# Mutating a nanobody against ribosomal protein L30

The target is 50S ribosomal protein L30 from Candidatus Woesearchaeota.

Target sequence: MADGEDQIAEIKKNLKEDKIVIGTKEVMRELQKGGLSKIFFASNPSAKTEGDISSYARVIGCPTEKLAIPNDELGTVCKKQFFISVVGIKK

Starting nanobody, numbered sequentially along the chain: QVQLQESGGGLVQPGGSLRLSCAASGDVDSIIVIGWYRQSPGKQRELVATIFIPWGLKHVYSVKGRFTISRENAKNAWYLQMNSLKPEDTGVYYCHAVRPGDRESWGQGTQVTVSS

Computed backbone of the complex, before any changes:
């Protein structure tokens, strides 16, 4: 879909610029510093991961978006050999 | 349900320090976010500092670098340490808690006045 293509392109661009933060712990660490401009969830994160990060991101004022692709495809997009449920874009 | 009670507000001179306390009761173990907000006269409530509870105190986000959050686990209390206070810090300070499902709780606020 057009929205999903734009979101994936944004992730790929920031991956090339070394501005991607990968995984729940790393996303939360950067979020707590105020260092993220946006968070993307795969289509299928655990409810706890999505809920915890979304609640804290809302308090901090960091936008979140949910991708149409699942965590195995997001892992491939980020050129990793593991599933990725959440990534963040560094400021 | 979670109940929050702020204390520690008062009058302080510019450049001074003040420590606010937020005592929590009820379903405290479910709290995932603690935040401090302030509301100055004629303005909207704004975030001052917040912490994601499961990660502990070293992961405090502070909008003003002069403010930080600490916790005393034995008392179910969170503190807002405010340093180098300025007159523009004057306002009512509110403790805020978020539980899973974005269930929010607010205290009634404590007044902080910074004046010469």
């Amino acid at each position: 879909m057009a929205d999903g293509e734009d979101q994936i392109a944004e992730i790929k661009k920031n991956l090339k610029e070394d501005k991607i933060v990968i995984g729940t712990k790393e996303v939360m660490r950067e979020l707590q510093k105020g260092g993220l401009s946006k968070i993307f969830f795969a289509s299928n994160p655990s409810a706890k991961t999505e809920g915890d990060i979304s609640s804290y991101a809302r308090v901090i004022g960091c936008p979140t978006e949910k991708l149409a692709i699942p965590n195995d495809e997001l892992g491939t997009v980020c050129k990793k050999q593991f599933f990725i449920s959440v990534v963040g874009i560094k400021k | 349900q979670v109940q929050l009670q702020e204390s520690g507000g008062g009058l302080v001179q510019p450049g001074g320090s003040l420590r606010l306390s937020c005592a929590a009761s009820g379903d405290v173990d479910s709290i995932i976010v603690i935040g401090w907000y302030r509301q100055s006269p004629g303005k909207q409530r704004e975030l001052v500092a917040t912490i994601f509870i499961p990660w502990g105190l070293k992961h405090v986000y502070s909008v003003k670098g002069r403010f930080t959050i600490s916790r005393e686990n034995a008392k179910n209390a969170w503190y807002l340490q405010m340093n180098s206070l300025k007159p523009e810090d004057t306002g009512v300070y509110y403790c805020h808690a978020v539980r899973p499902g974005d269930r929010e709780s607010w205290g009634q606020g404590t007044q902080v006045t910074v004046s010469s």

All structures and outcomes here are computed from models of the interface, not measured.

## Proline 100 to serine

Is the predicted effect of this binder mutation on affinity enhancing, neutral or detrimental?

Result: Detrimental, so the starting sequence remains the working design. Neither residue makes steady contact with the target from this CDR3 position. Proline may help shape the loop, but the contacts do not explain the decline.

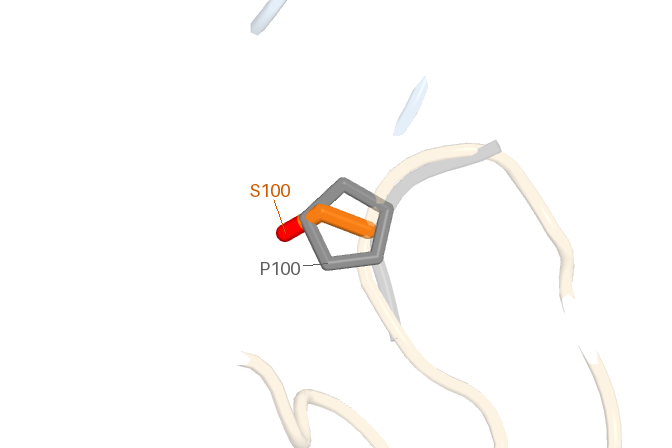
Proline 100 to serine, with the old side chain gray and the new one orange; target residues, blue when drawn, are too distant to appear. Dashes in these pictures mark polar contacts in a single prediction; the description keeps to bonds found in a majority of the models.

## Threonine 50 to isoleucine

What is the predicted consequence for binding?

Result: Decline, and a large one. The binder's Thr50, in CDR2, rests against target Tyr56 and Val59, while the mutant cannot be placed with confidence. Although those neighbours are hydrophobic, the extra bulk or the missing hydroxyl may be poorly tolerated.

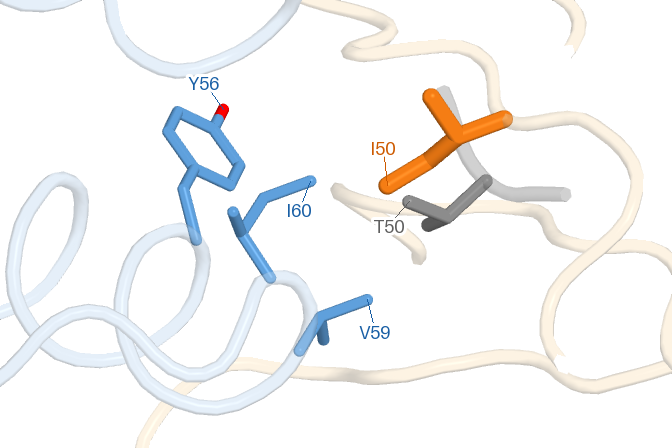
Threonine 50 to isoleucine, beside target Tyr56, Val59 and Ile60.

## Threonine 50 to arginine, valine 98 to methionine

Does this pair raise predicted binding?

Result: It doesn't; it lowers it sharply, and no reliable pose emerges. Arginine puts a long, charged chain where the binder's Thr50 meets target Tyr56 and Val59, a plausible mismatch. Methionine could also interfere, since it lengthens a CDR3 residue that grazes target Ser55, Arg58 and Val59.

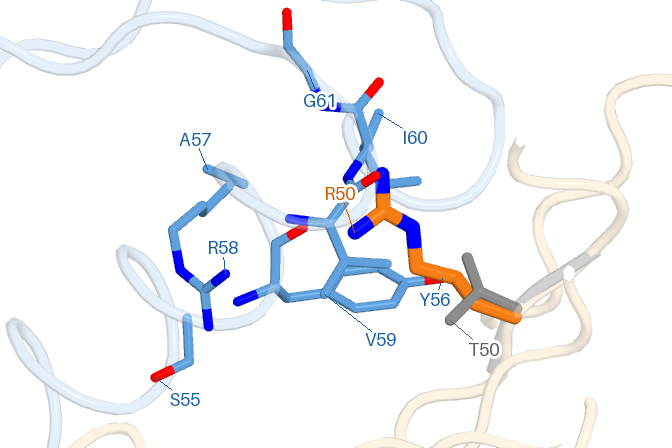
Threonine 50 to arginine, laid onto the earlier pose near target Tyr56, Arg58 and Val59.

## Tryptophan 55 to phenylalanine, histidine 96 to isoleucine, valine 98 to tryptophan

True or false: this mutant is predicted to be a weaker binder?

Result: True, far weaker, with no dependable pose. In the working design, Trp55 of CDR2 lies against target Met28, while His96 and Val98 of CDR3 just reach target Val59. A bulky tryptophan at 98 may crowd the interface, though the three effects cannot be separated.

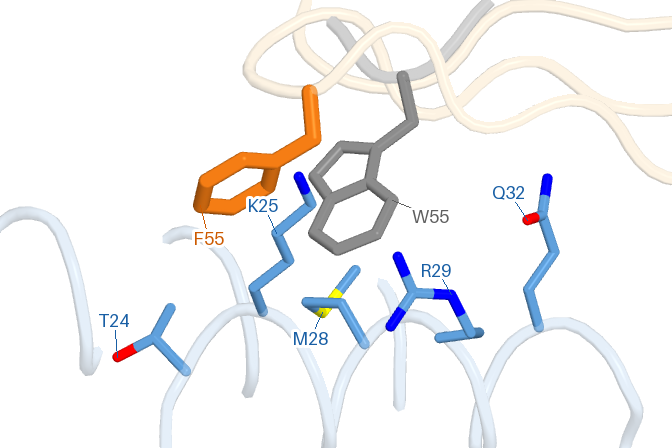
Tryptophan 55 to phenylalanine, near target Lys25, Met28 and Arg29.

## Valine 33 to isoleucine, tryptophan 55 to phenylalanine, glutamate 104 to aspartate

Is this mutant predicted to improve on the working design?

Result: Yes, an improvement, and all three mutations are carried forward. In CDR1, Ile33 keeps valine's contacts with target Tyr56 and Val59 and also reaches Ser55. The binder's Phe55 still meets target Met28, and its Asp104 preserves the salt bridge to target Arg58.

Nearby, binder Ile32 gains target Asp52 and Tyr56, binder Phe52 trades target Met28 and Asp52 for Leu31, and binder Thr50 leaves target Tyr56. Adjusting size while keeping chemistry seems to refine the fit, but no single mutation can take the credit.

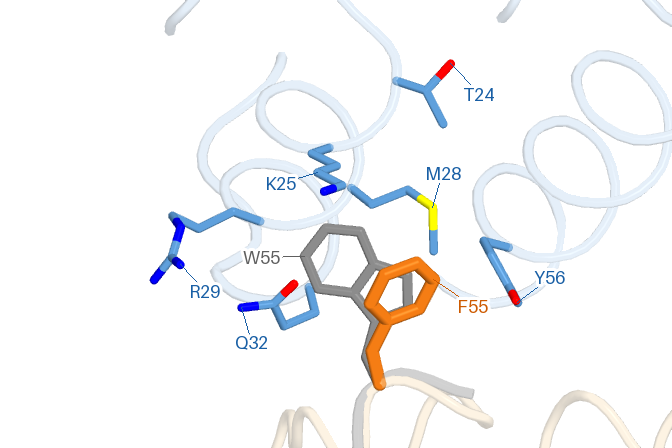
Tryptophan 55 to phenylalanine, with target Lys25, Met28, Gln32 and Tyr56.

## Phenylalanine 52 to aspartate

Is the computed effect on affinity enhancing, neutral or detrimental?

Result: Detrimental. Phe52 in CDR2 nestles among target Leu31, Gln32, Tyr56 and Ile60, whereas aspartate keeps only Tyr56. The binder's Thr50 gains a hydrogen bond to that tyrosine, but its Ile33 and Leu47 lose target Val59. A small, charged group probably cannot replace a ring in this largely hydrophobic patch.

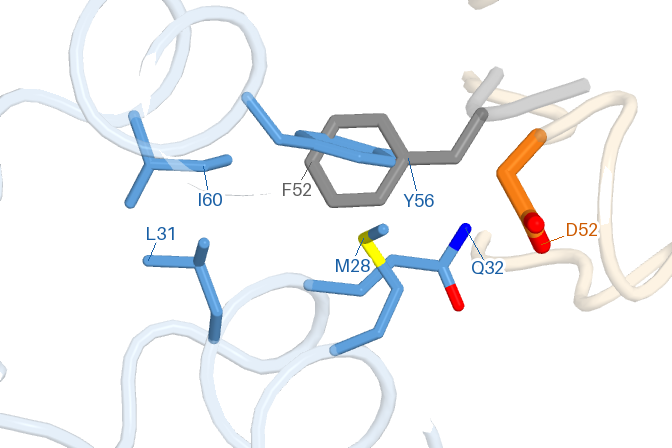
Phenylalanine 52 to aspartate, among target Leu31, Gln32, Tyr56 and Ile60.

## Glycine 56 to asparagine

Which word describes the modelled change in binding?

Result: Improvement, and Asn56 joins the working design. This CDR2 position has no steady target contact before or after. Elsewhere, the binder's Thr50 gains a hydrogen bond to target Gln32, and framework Tyr61 gains one to that residue's backbone. Binder Phe52 regains target Met28, while binder Leu47 loses target Val59. The benefit appears indirect, perhaps because replacing a flexible glycine favors a better-fitting loop shape.

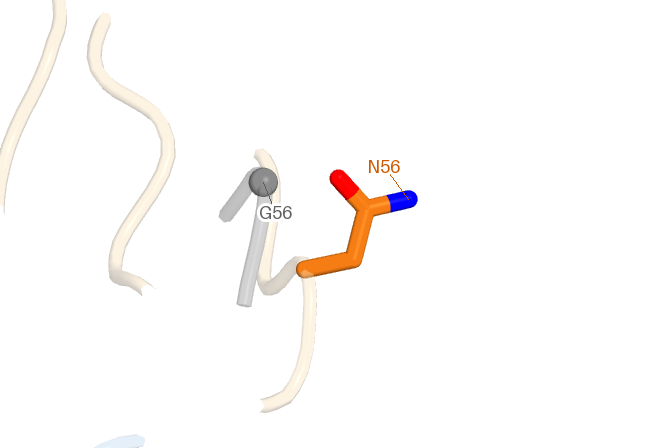
Glycine 56 to asparagine, with no target residue near enough to draw.

## Isoleucine 51 to threonine, phenylalanine 52 to threonine, phenylalanine 55 to glutamate

Do these CDR2 mutations raise predicted binding?

Result: They don't; they lower it, and the pose shifts. Binder position 51 only brushes the target either way. Thr52 hydrogen-bonds to target Gln32 but gives up the ring's contacts with Met28, Leu31 and Ile60. Glu55 finds no steady partner where phenylalanine lay against target Lys25 and Met28. The new polar groups seem not to repay the lost aromatic packing.

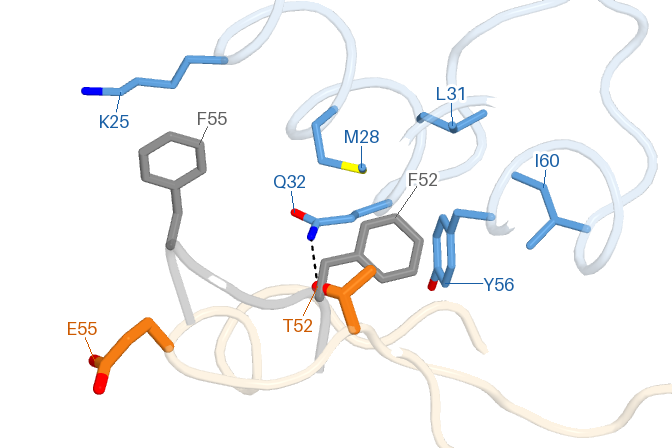
Phenylalanine 52 to threonine and phenylalanine 55 to glutamate, with target Lys25, Met28, Gln32 and Tyr56.

## Isoleucine 32 to threonine, proline 54 to methionine

True or false: this pair weakens predicted binding?

Result: True, and greatly. Ile32 in CDR1 sits against target Asp52 and Tyr56, while threonine only skims Tyr56. Position 54 in CDR2 touches lightly with either residue. The binder also loses Thr50's hydrogen bonds to target Gln32 and Phe52's contact with target Met28. Reduced packing and a loop loosened by removing proline could both contribute.

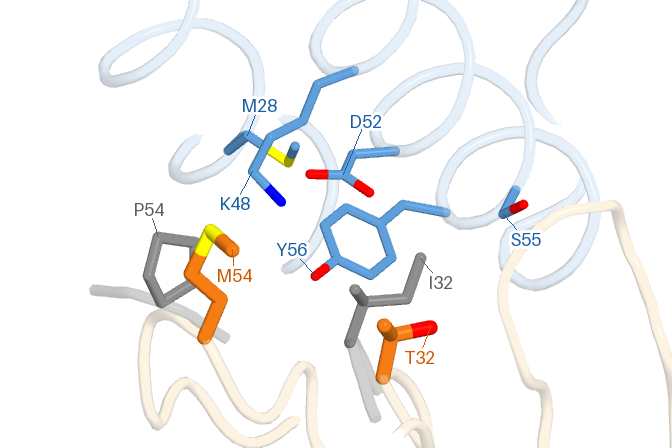
Isoleucine 32 to threonine and proline 54 to methionine, near target Lys48, Asp52 and Tyr56.

## Phenylalanine 52 to serine, leucine 57 to isoleucine, aspartate 104 to tyrosine

Is this mutant expected to bind better than the working design?

Result: No, a long step backward, with no trustworthy pose. It removes the binder's ring at 52 and a charge paired with target Arg58. It also reshapes Leu57 of CDR2, which lies along target Met28 and Arg29 and makes a backbone hydrogen bond with Gln32. Any of these could matter.

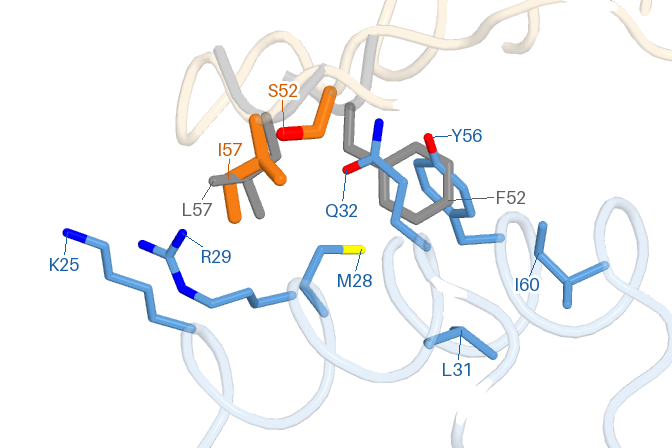
Phenylalanine 52 to serine and leucine 57 to isoleucine, with target Met28, Arg29, Gln32 and Tyr56.

## Phenylalanine 52 to leucine, histidine 96 to asparagine, valine 98 to alanine

Are these mutations enhancing, neutral or detrimental for predicted affinity?

Result: Strongly detrimental, and the binder's placement becomes uncertain. Leucine is hydrophobic but may not span target Met28, Leu31, Gln32, Tyr56 and Ile60 as the ring does. The two CDR3 residues make only glancing contact, though shrinking them might undermine their loop.

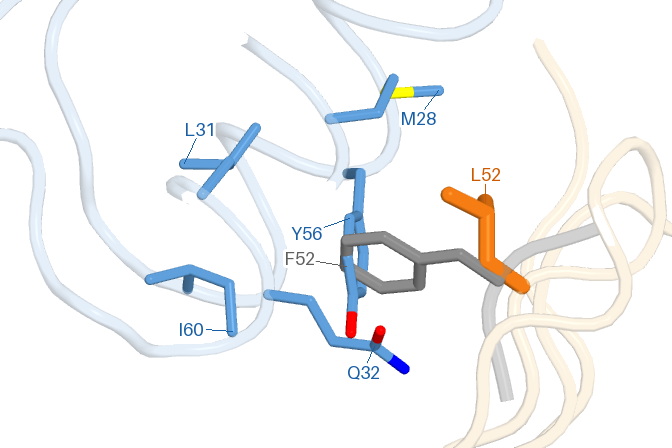
Phenylalanine 52 to leucine, among target Met28, Leu31, Tyr56 and Ile60.

## Isoleucine 32 to leucine, proline 54 to lysine, aspartate 104 to leucine

What happens to computed binding?

Result: Decline, a steep one, with no convincing pose. Leucine at binder position 104 cannot form the salt bridge to target Arg58. The other mutations alter the branching beside target Asp52 and Tyr56 and replace a rigid proline with a flexible, charged residue, so the cause may be shared.

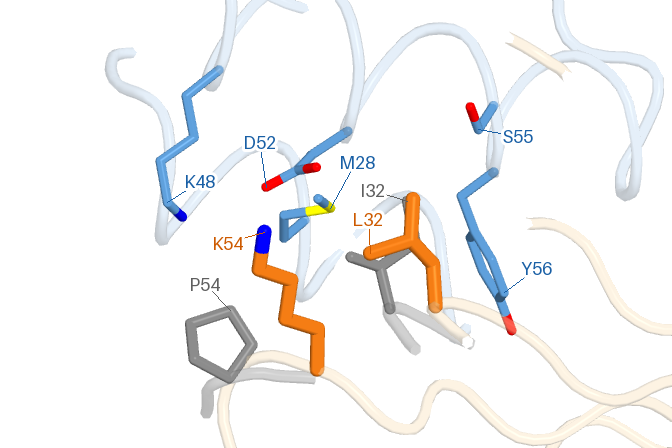
Isoleucine 32 to leucine and proline 54 to lysine, near target Met28, Asp52 and Tyr56.

## Isoleucine 33 to valine, phenylalanine 55 to tryptophan, aspartate 102 to glycine

Does this combination raise modelled binding?

Result: It doesn't; it lowers it greatly. Asp102 in CDR3 hydrogen-bonds to target Ser55 and forms a salt bridge with Arg58, and glycine does neither. The other two mutations restore starting residues, with Val33 losing target Ser55 and Trp55 losing target Met28. Backbone hydrogen bonds with target Gln32 and Tyr56 also disappear, so polar and packing losses probably add up.

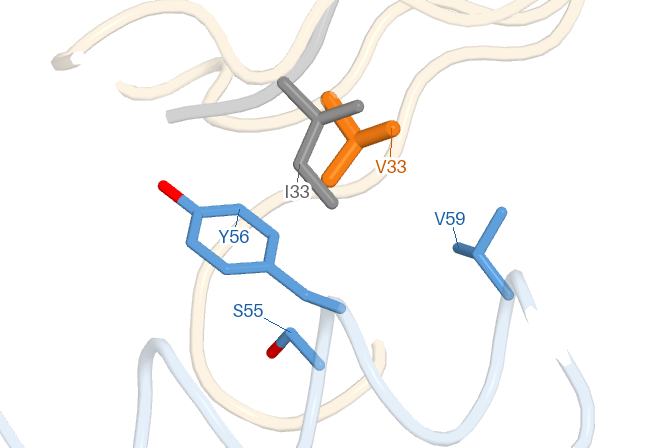
Isoleucine 33 to valine, beside target Ser55, Tyr56 and Val59.

## Leucine 57 to isoleucine, histidine 59 to tyrosine, valine 98 to methionine

True or false: this mutant is expected to bind more weakly?

Result: True, much more weakly, and it has no reliable pose. The binder's Leu57 and His59 both meet target Gln32, with His59 also against Lys33. Altered branching and a larger ring may disturb this CDR2 stretch, while methionine adds length at a lightly touching CDR3 position.

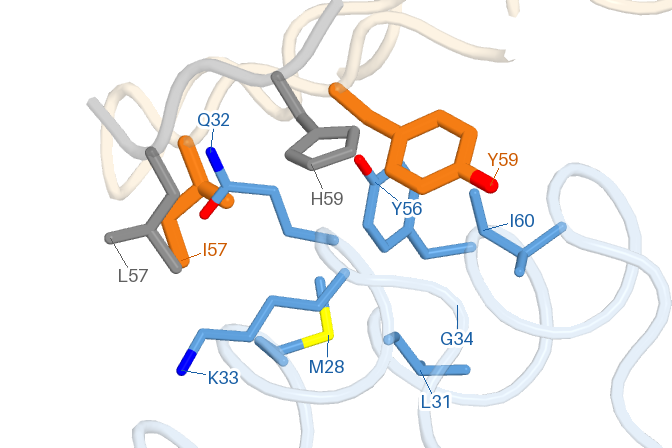
Leucine 57 to isoleucine and histidine 59 to tyrosine, with target Met28, Gln32 and Lys33.

## Isoleucine 32 to leucine, leucine 57 to valine, aspartate 102 to glutamate

Would this mutant be a predicted improvement on the working design?

Result: No, a large step backward. The binder's Leu32 retains target Asp52 and Tyr56, but its Val57 merely rests on target Gln32, losing Met28, Arg29 and the backbone hydrogen bond. Binder Glu102 has no steady contact despite keeping the charge, which suggests that reach matters. Some new packing appears elsewhere, but binder Thr50 loses its hydrogen bonds to target Gln32.

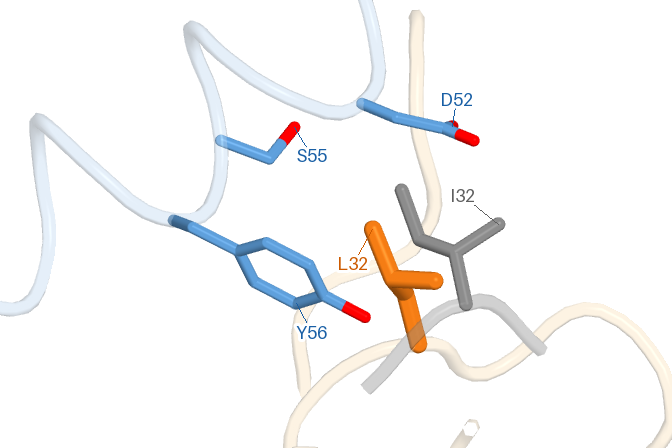
Isoleucine 32 to leucine, beside target Asp52, Ser55 and Tyr56.

## Threonine 50 to tyrosine, phenylalanine 55 to arginine, leucine 57 to lysine

Is the modelled effect on affinity enhancing, neutral or detrimental?

Result: Severely detrimental, leaving the pose in doubt. Two positive charges replace hydrophobic binder residues facing target Lys25, Met28 and Arg29, where repulsion is plausible. Tyrosine may also be too large to reproduce threonine's hydrogen bonding with target Gln32.

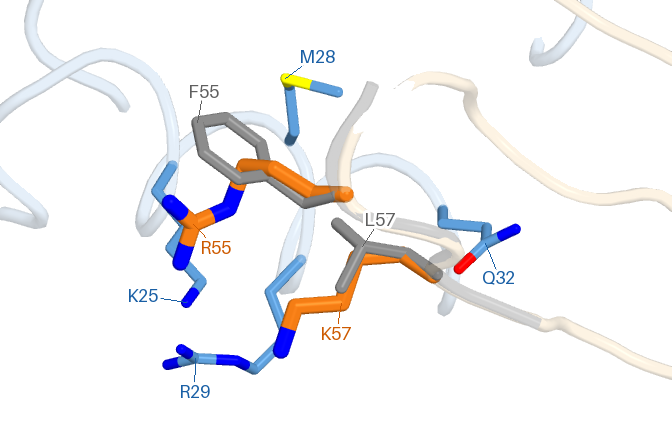
Phenylalanine 55 to arginine and leucine 57 to lysine, laid onto the earlier pose near target Lys25, Met28 and Arg29.

## Isoleucine 34 to leucine, proline 100 to serine

Which word sums up the predicted change in binding?

Result: Improvement, and both mutations are kept. Position 34 in CDR1 has no steady target contact with either residue, and position 100 in CDR3 grazes target Asp52 with either. The binder's Asp102 loses its packing against target Ser55, so the contacts do not explain the gain. Serine alone does worse in the starting design, and either Leu34 or the mutations adopted since could account for the difference.

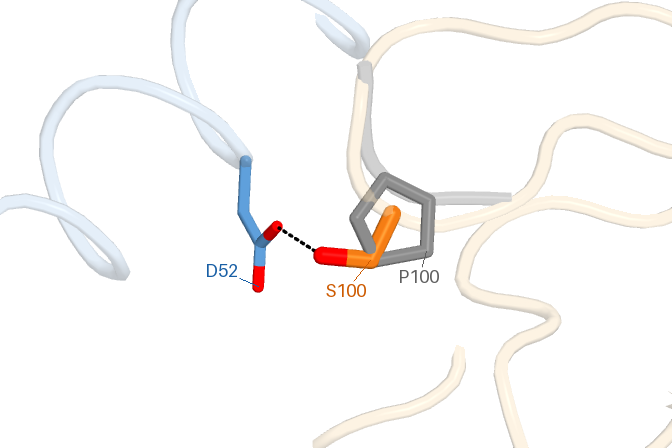
Proline 100 to serine, near target Asp52.

## What does this target want from a binder?

The best design overall: QVQLQESGGGLVQPGGSLRLSCAASGDVDSIIILGWYRQSPGKQRELVATIFIPFNLKHVYSVKGRFTISRENAKNAWYLQMNSLKPEDTGVYYCHAVRSGDRDSWGQGTQVTVSS

It carries Ile33, Leu34, Phe55, Asn56, Ser100 and Asp104, has a confidently modelled interface, and is predicted to bind far better than the starting nanobody.

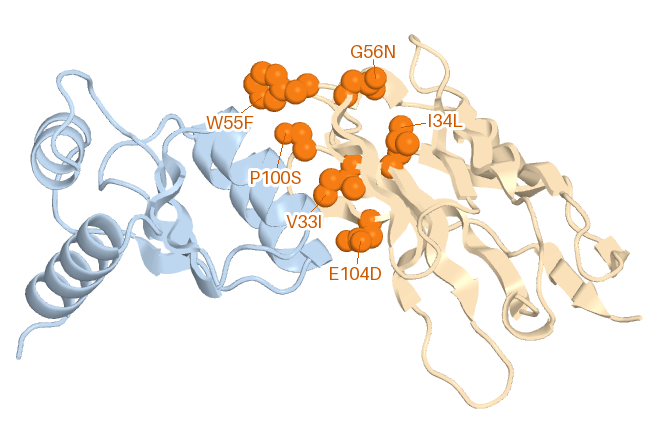
The final complex, with the target pale blue, the binder pale orange and side chains that differ from the start as orange spheres.

The predictions favor hydrophobic packing across the target's helices. An aromatic Phe52 on the binder spans target Met28, Gln32, Tyr56 and Ile60, and every mutant replacing it does worse. The binder's branched Ile32 and Ile33 share target Tyr56, while its Phe55 and Leu57 cover target Met28 and reach Lys25 and Arg29, respectively.

They also favor two polar anchors. Target Gln32 hydrogen-bonds with the binder's Thr50, Tyr61 and Leu57 backbone, with binder His59 packed alongside. Target Arg58 pairs with short acidic side chains at binder positions 102 and 104. Residues with little or no contact can help too, as the binder's Asn56 shows.

The predictions disfavor larger residues at binder position 50 and small or polar ones at 52. With less certainty, because these mutations come in groups, they also argue against charges at 55 and 57, replacing Leu57 or Val98, and giving up the aspartate at 102 or the negative charge at 104.